Scientist: The target is DNA primase from Pseudomonadota, possibly just one domain of it.

Target sequence: MSAVNLIDRLEGVRQTGQGRWIARCPAHEDRSPSLSIRELDDGRVLIHDFAGCDPGDVLSAIGLELADLFPKPLAHSEKSTRPNHWHAAREALRTLHRESLIVAIAAENIAAGNALDAADRRLVIAAAGKIRATAEVCR

Starting binder, a 68-residue minibinder: GFPREYSRITGREFLRRMRRFRRENPEIARSLSLGERARFVDAVMDGEPAYEKLSPREKAIFEQIFGQ

Structure prediction before any mutation:
Amino acid sequence: MSAVNLIDRLEGVRQTGQGRWIARCPAHEDRSPSLSIRELDDGRVLIHDFAGCDPGDVLSAIGLELADLFPKPLAHSEKSTRPNHWHAAREALRTLHRESLIVAIAAENIAAGNALDAADRRLVIAAAGKIRATAEVCR
Amino acid sequence: GFPREYSRITGREFLRRMRRFRRENPEIARSLSLGERARFVDAVMDGEPAYEKLSPREKAIFEQIFGQ
Repeated sequence: MSAVNLIDRLEGVRQTGQGRWIARCPAHEDRSPSLSIRELDDGRVLIHDFAGCDPGDVLSAIGLELADLFPKPLAHSEKSTRPNHWHAAREALRTLHRESLIVAIAAENIAAGNALDAADRRLVIAAAGKIRATAEVCR
Repeated sequence: GFPREYSRITGREFLRRMRRFRRENPEIARSLSLGERARFVDAVMDGEPAYEKLSPREKAIFEQIFGQ
């Protein structure tokens, strides 16, 4: 995803330079722009909230995930800066997002007093395994 | 149809809506397997192709949870 798509979801956006913007952070109540956005030449988007909000929380507040900070693999013939090699990182982050959410759902179900049956337990174990495998590849 | 707003649901919002649904519909929520809930995650993350794989019952529940 390009920085333009990220910026379109934010309020109070001002460009501060080539590939650089500030905006109001969507993850907390703030009238002052505290969110810094930078698009790198390789297509990655960096964000930092000087008020201290975690990047994951910032993205969650506007309907995005960490994988969206990485560009998708380029189709041939597209004119862009450089082909990027971040497609694997994006895919890994999407896997971590999905599998960790499944684990969180199971945990909340247990906290509500519901035991996991054997099939559900296998799904939790599988989700945890995918998380570990994904993290090992990304080390 | 599959409203585009589902594709913008965050993991936190997903969990908040699932908790609300459980509070308001405890019998139906108890009947949902983790596998069915994982298919809802897929529908939110992957959009209409994943949503269309839901059964009619799953679609009705999904719409009740996420179709605001």

What is the site like?

Colleague: It is mostly helical. The target's Leu101, Ile102, Ala104 and Ile105 form a hydrophobic patch, bordered by Arg94, Arg98, Glu108 and Asp120. The binder meets it mainly with helices 2 and 4. All structures and binding effects here are computed, not measured, and may be mistaken.

Scientist: The binder's Met45, in helix 4, lies against the target's Arg94, His97 and Arg98, with a backbone hydrogen bond to Arg94. Say we make M45E. Gain, loss, or no real change?

Colleague: A predicted loss. Glutamate hydrogen-bonds to His97 but gives up the original contacts. Despite their charge, these arginines seem better served by a nonpolar chain lying along them.

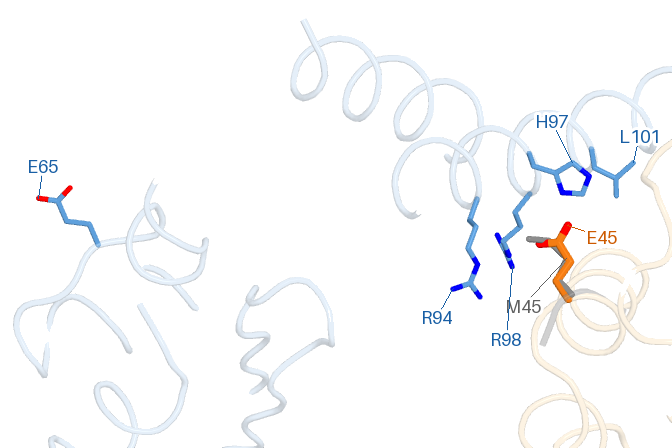
M45E near the target's Arg94, His97 and Arg98, with the old side chain gray, the new one orange and target residues blue. Dashes in these pictures mark polar contacts in a single prediction; a bond that most other predictions lack is treated as absent in the text.

Scientist: Ala38, also in the binder's helix 4, rests on the target's Ile102. What happens to binding with A38V?

Colleague: It likely goes down. Valine still touches Ile102, but the binder's Leu34 no longer does. The extra bulk probably crowds a close fit.

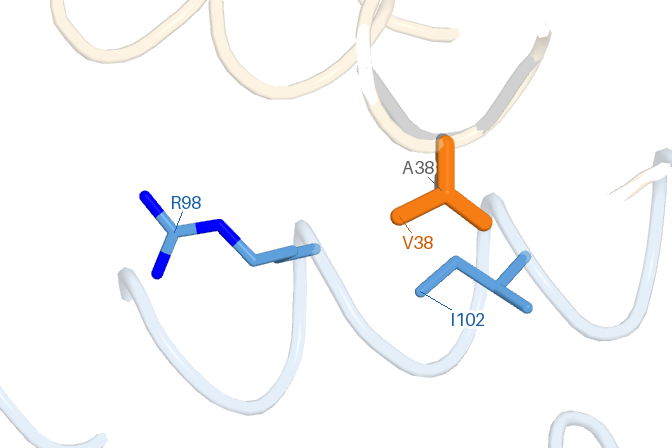
A38V beside the target's Arg98 and Ile102.

Scientist: That Leu34 contacts the target's Ile102, Ile105, Ala106, Asp120 and Leu123, and its backbone hydrogen-bonds to Asp120. Would L34R leave binding unaffected?

Colleague: No, predicted binding drops sharply, and no reliable bound arrangement emerges. A long, charged side chain presumably cannot settle into this largely hydrophobic pocket.

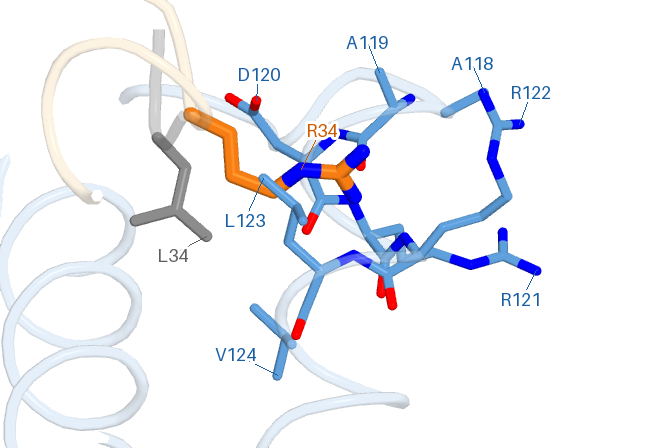
L34R laid onto the earlier design's pose, near the target's Asp120, Leu123 and Val124.

Scientist: In helix 2, the binder's Arg19 leans on the target's Glu108 and forms a salt bridge with it. Is R19Y favourable?

Colleague: It is predicted to be unfavourable. Tyrosine only grazes Glu108, and the binder's Phe14 loses contact with the target's Leu101. Losing the charge pair is the likely cost.

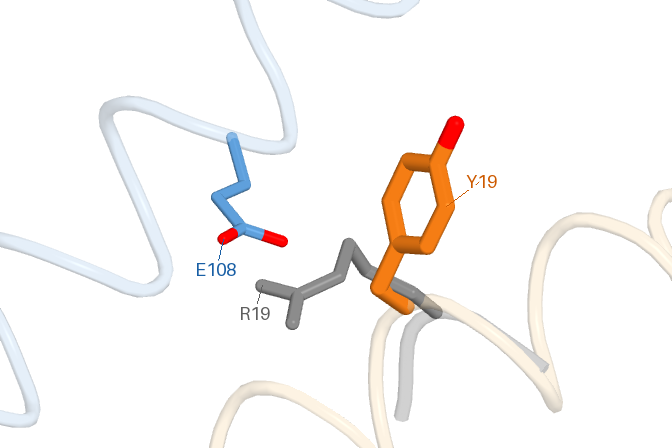
R19Y beside the target's Glu108.

Scientist: Phe14, in the same helix, sits against the target's Leu101 and Ile105. Suppose we make F14M. Gain, loss, or neither?

Colleague: A predicted gain, so this design becomes the parent sequence. Met14 keeps Leu101, while the binder's Met18 takes up the contact with Ile105. Replacing a rigid ring with a flexible chain may let the neighbours settle better.

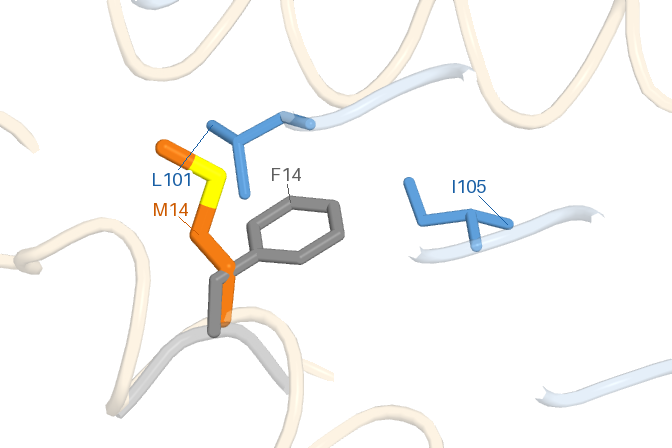
F14M with the target's Leu101 and Ile105.

Scientist: With Met18 of helix 2 now on Ile105, what does M18I do to binding?

Colleague: It likely goes down. Isoleucine still reaches Ile105, but the binder's Thr10 loses the target's Gly63, and the binder's Arg8 moves away from the target's Arg9. Branching near the backbone may shift how the binder sits.

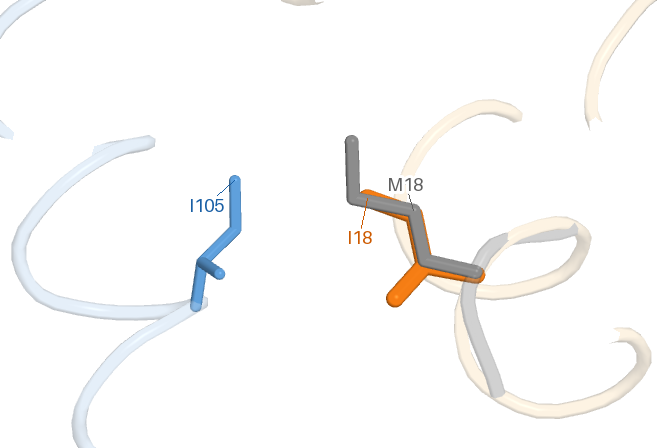
M18I beside the target's Ile105.

Scientist: In this parent sequence, Val41 of helix 4 only brushes the target's Arg98, Leu101 and Ile105. Would binding be indifferent to V41A?

Colleague: No, it is predicted to fall steeply, with no trustworthy placement of the binder. Such light contacts hardly explain that, though valine may fill space that alanine leaves empty.

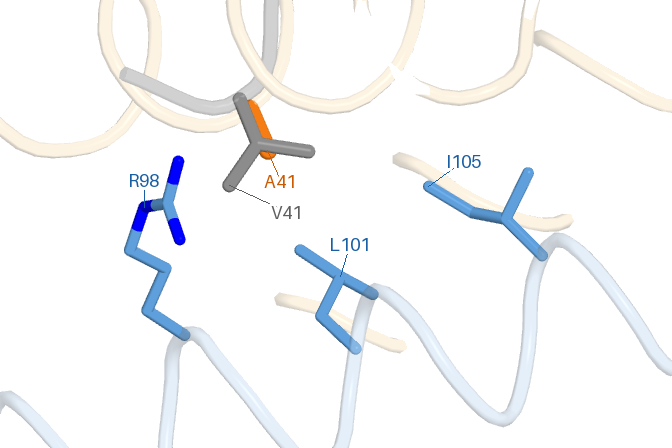
V41A among the target's Arg98, Leu101 and Ile105.

Scientist: The binder's Glu52, in helix 5, has no lasting contact with the target. Is E52D a favourable substitution?

Colleague: It is neutral in the predictions, and the parent sequence stays. Aspartate keeps the charge and also makes no lasting contact, so the target probably senses little difference.

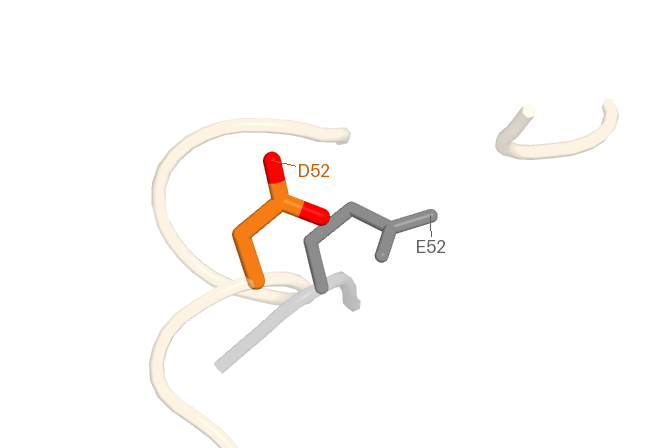
E52D, with no target residue close enough to show.

Scientist: Back to the binder's Arg19, paired with the target's Glu108. Say we make R19P. Gain, loss, or no real change?

Colleague: A predicted loss. Proline touches Glu108 without a salt bridge, and the binder's Met14 comes off the target's Leu101. Proline can distort a helix, but both it and tyrosine remove the positive charge, which suggests the charge matters.

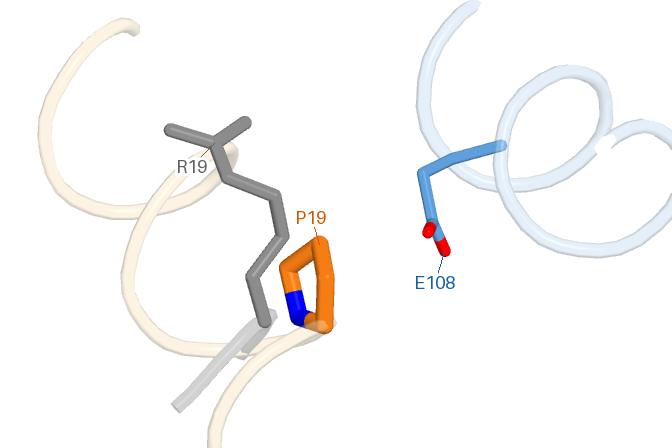
R19P beside the target's Glu108.

Scientist: Neither the binder's Pro3, in a loop, nor its Ala43, in helix 4, holds a contact with the target. What happens to binding with P3N+A43V?

Colleague: It likely goes up, and both substitutions enter the parent sequence. Neither new residue engages the target. Elsewhere, the binder's Arg30 meets the target's Asn114, while Met14 loses Leu101. The effect may be indirect, and neither substitution can be credited alone.

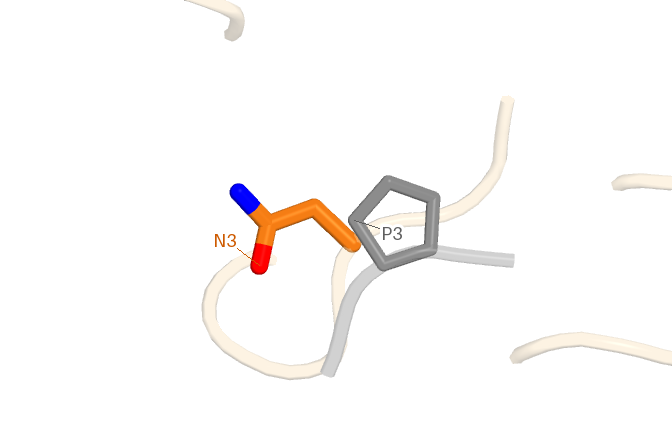
P3N, with no target residue near enough to draw.

Scientist: The binder's Leu15, in helix 2, covers the target's Leu101, Ala104 and Ile105. Its Gly35, in helix 4, skims Asp120 and Leu123. Would L15A+G35Y leave binding as it is?

Colleague: No, predicted binding drops heavily, and the binder has no dependable position. Alanine may uncover the hydrophobic patch, tyrosine may collide with the target, or both. This design cannot separate them.

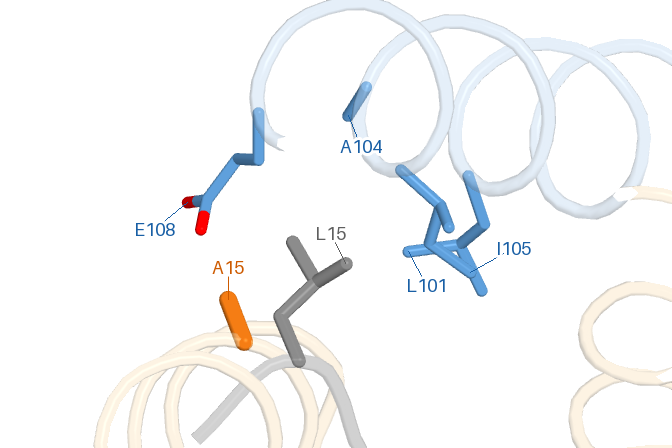
L15A with the target's Leu101, Ala104, Ile105 and Glu108.

Scientist: Is G35P alone favourable, given glycine's faint contact with Asp120 and Leu123?

Colleague: No, the prediction is unfavourable. Proline does settle against the target's Leu123, so added contact is not enough. This spot may have little room for a side chain, which would also fit the tyrosine design.

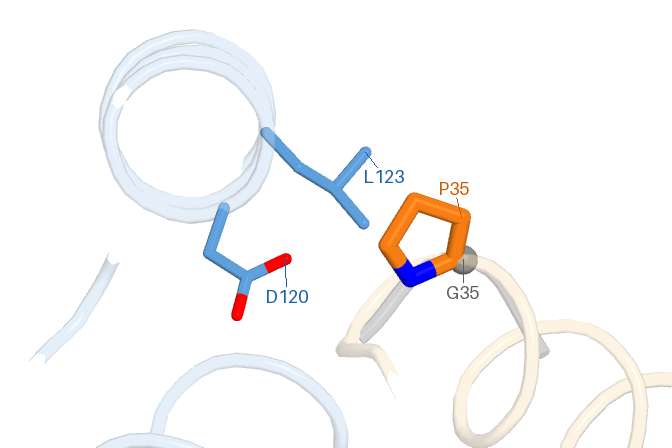
G35P near the target's Asp120 and Leu123.

Scientist: Take the binder's Ala38 again, on the target's Ile102. With A38D, is it gain, loss, or no real change?

Colleague: A large predicted loss. Aspartate still touches Ile102, as the binder's Val41 now does, and Arg30 loses the target's Asn114. Like valine, aspartate adds bulk, and it probably pays a further price for pressing a charge against a hydrophobic surface.

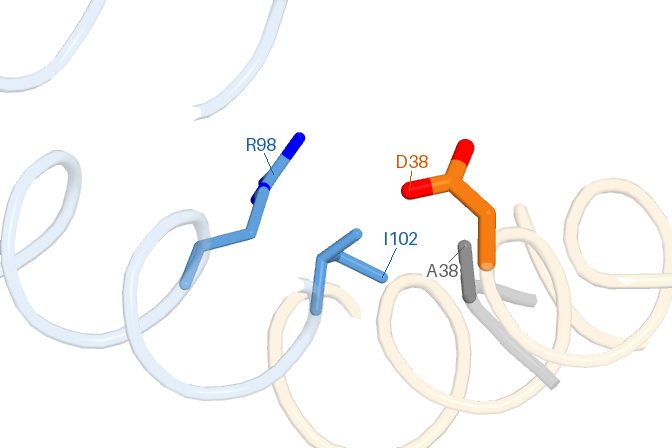
A38D beside the target's Arg98 and Ile102.

Scientist: The binder's Val41 rests on the target's Leu101 in the current parent sequence. How does binding respond to V41Y?

Colleague: It likely goes far down, and no convincing complex forms in the prediction. With alanine faring badly too, the space seems to call for a medium-sized side chain.

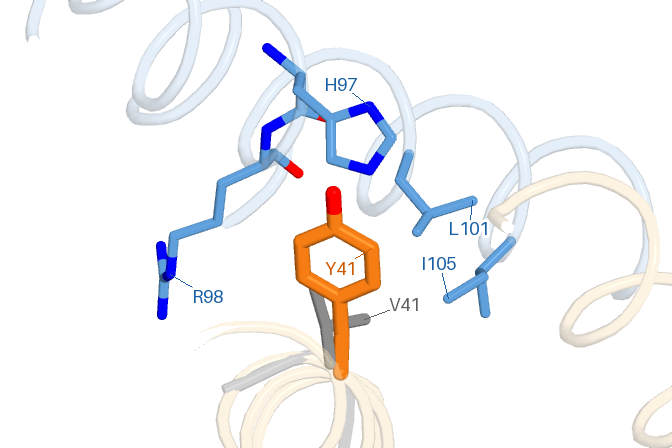
V41Y laid onto the earlier design's pose, near the target's His97, Arg98, Leu101 and Ile105.

Scientist: Arg37, in the binder's helix 4, lies against the target's Ile105. Is it true that R37Q would leave binding unaffected?

Colleague: No, predicted binding rises, making this the parent sequence. Glutamine keeps Ile105 and hydrogen-bonds to the target's Asn109, a plausible source of the gain. The binder's Arg22 moves from Ala112 to Glu108, its Arg19 keeps the salt bridge but stops leaning on Glu108, and its Arg30 leaves Asn114.

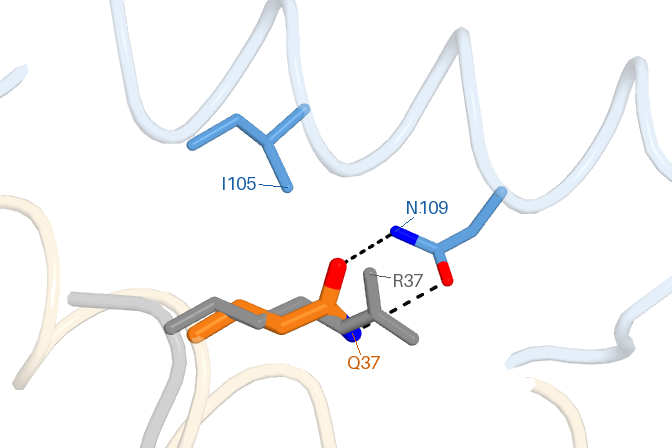
R37Q with the target's Ile105 and Asn109.

Scientist: The binder's Arg8, in helix 1, sits near the target's like-charged Arg9, and its Leu15 covers Leu101, Ala104 and Ile105. Is R8K+L15I favourable?

Colleague: It is predicted to be neutral, so the parent sequence stands. Lys8 grazes the target's Gly63, and Ile15 keeps leucine's contacts while adding Glu108. Both substitutions preserve the chemistry, though opposing effects could be cancelling.

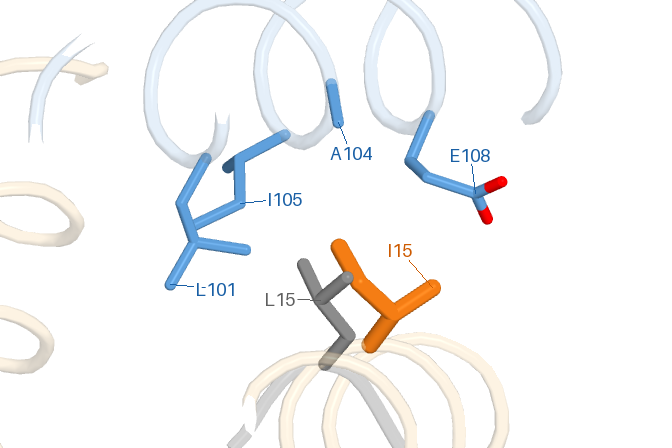
L15I with the target's Leu101, Ala104, Ile105 and Glu108.

Scientist: Which design is best overall?

Colleague: The one carrying P3N+F14M+R37Q+A43V. It is predicted to bind far better than the starting binder, and its interface is modelled with confidence.

Final sequence: GFNREYSRITGREMLRRMRRFRRENPEIARSLSLGEQARFVDVVMDGEPAYEKLSPREKAIFEQIFGQ

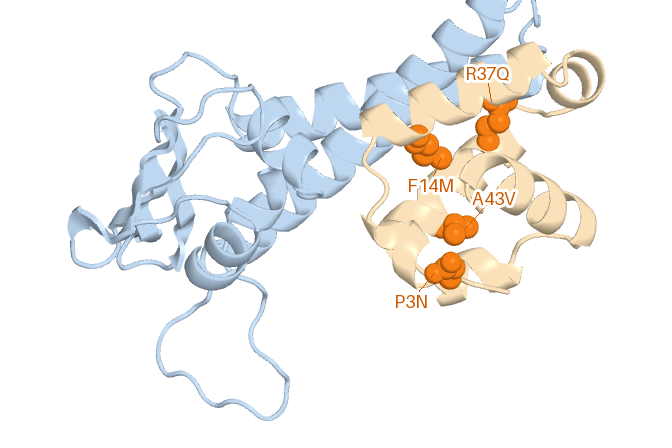
The final complex, with the target pale blue, the binder pale orange and side chains that differ from the start as orange spheres.

Scientist: So what does this target want from a binder?

Colleague: The predictions favour close-fitting nonpolar side chains over its hydrophobic patch. On the binder, that means leucine at 34, small alanine at 38, medium-sized valine at 41, and leucine or perhaps isoleucine at 15. Methionine is preferred at 14 and 18, and at 45, against the target's Arg94, His97 and Arg98.

Around the rim, they favour the binder's Gln37 facing the target's Asn109, and its Arg19 facing Glu108. The binder's Arg12, Asp42 and Asp46 form modelled salt bridges with Asp57, Arg98 and Arg94 respectively, though no substitution tests them.

The changes to avoid, by these predictions, are charge at binder positions 34, 38 or 45, extra bulk at 35 or 38, a much smaller or larger residue at 41, and loss of the positive charge at 19.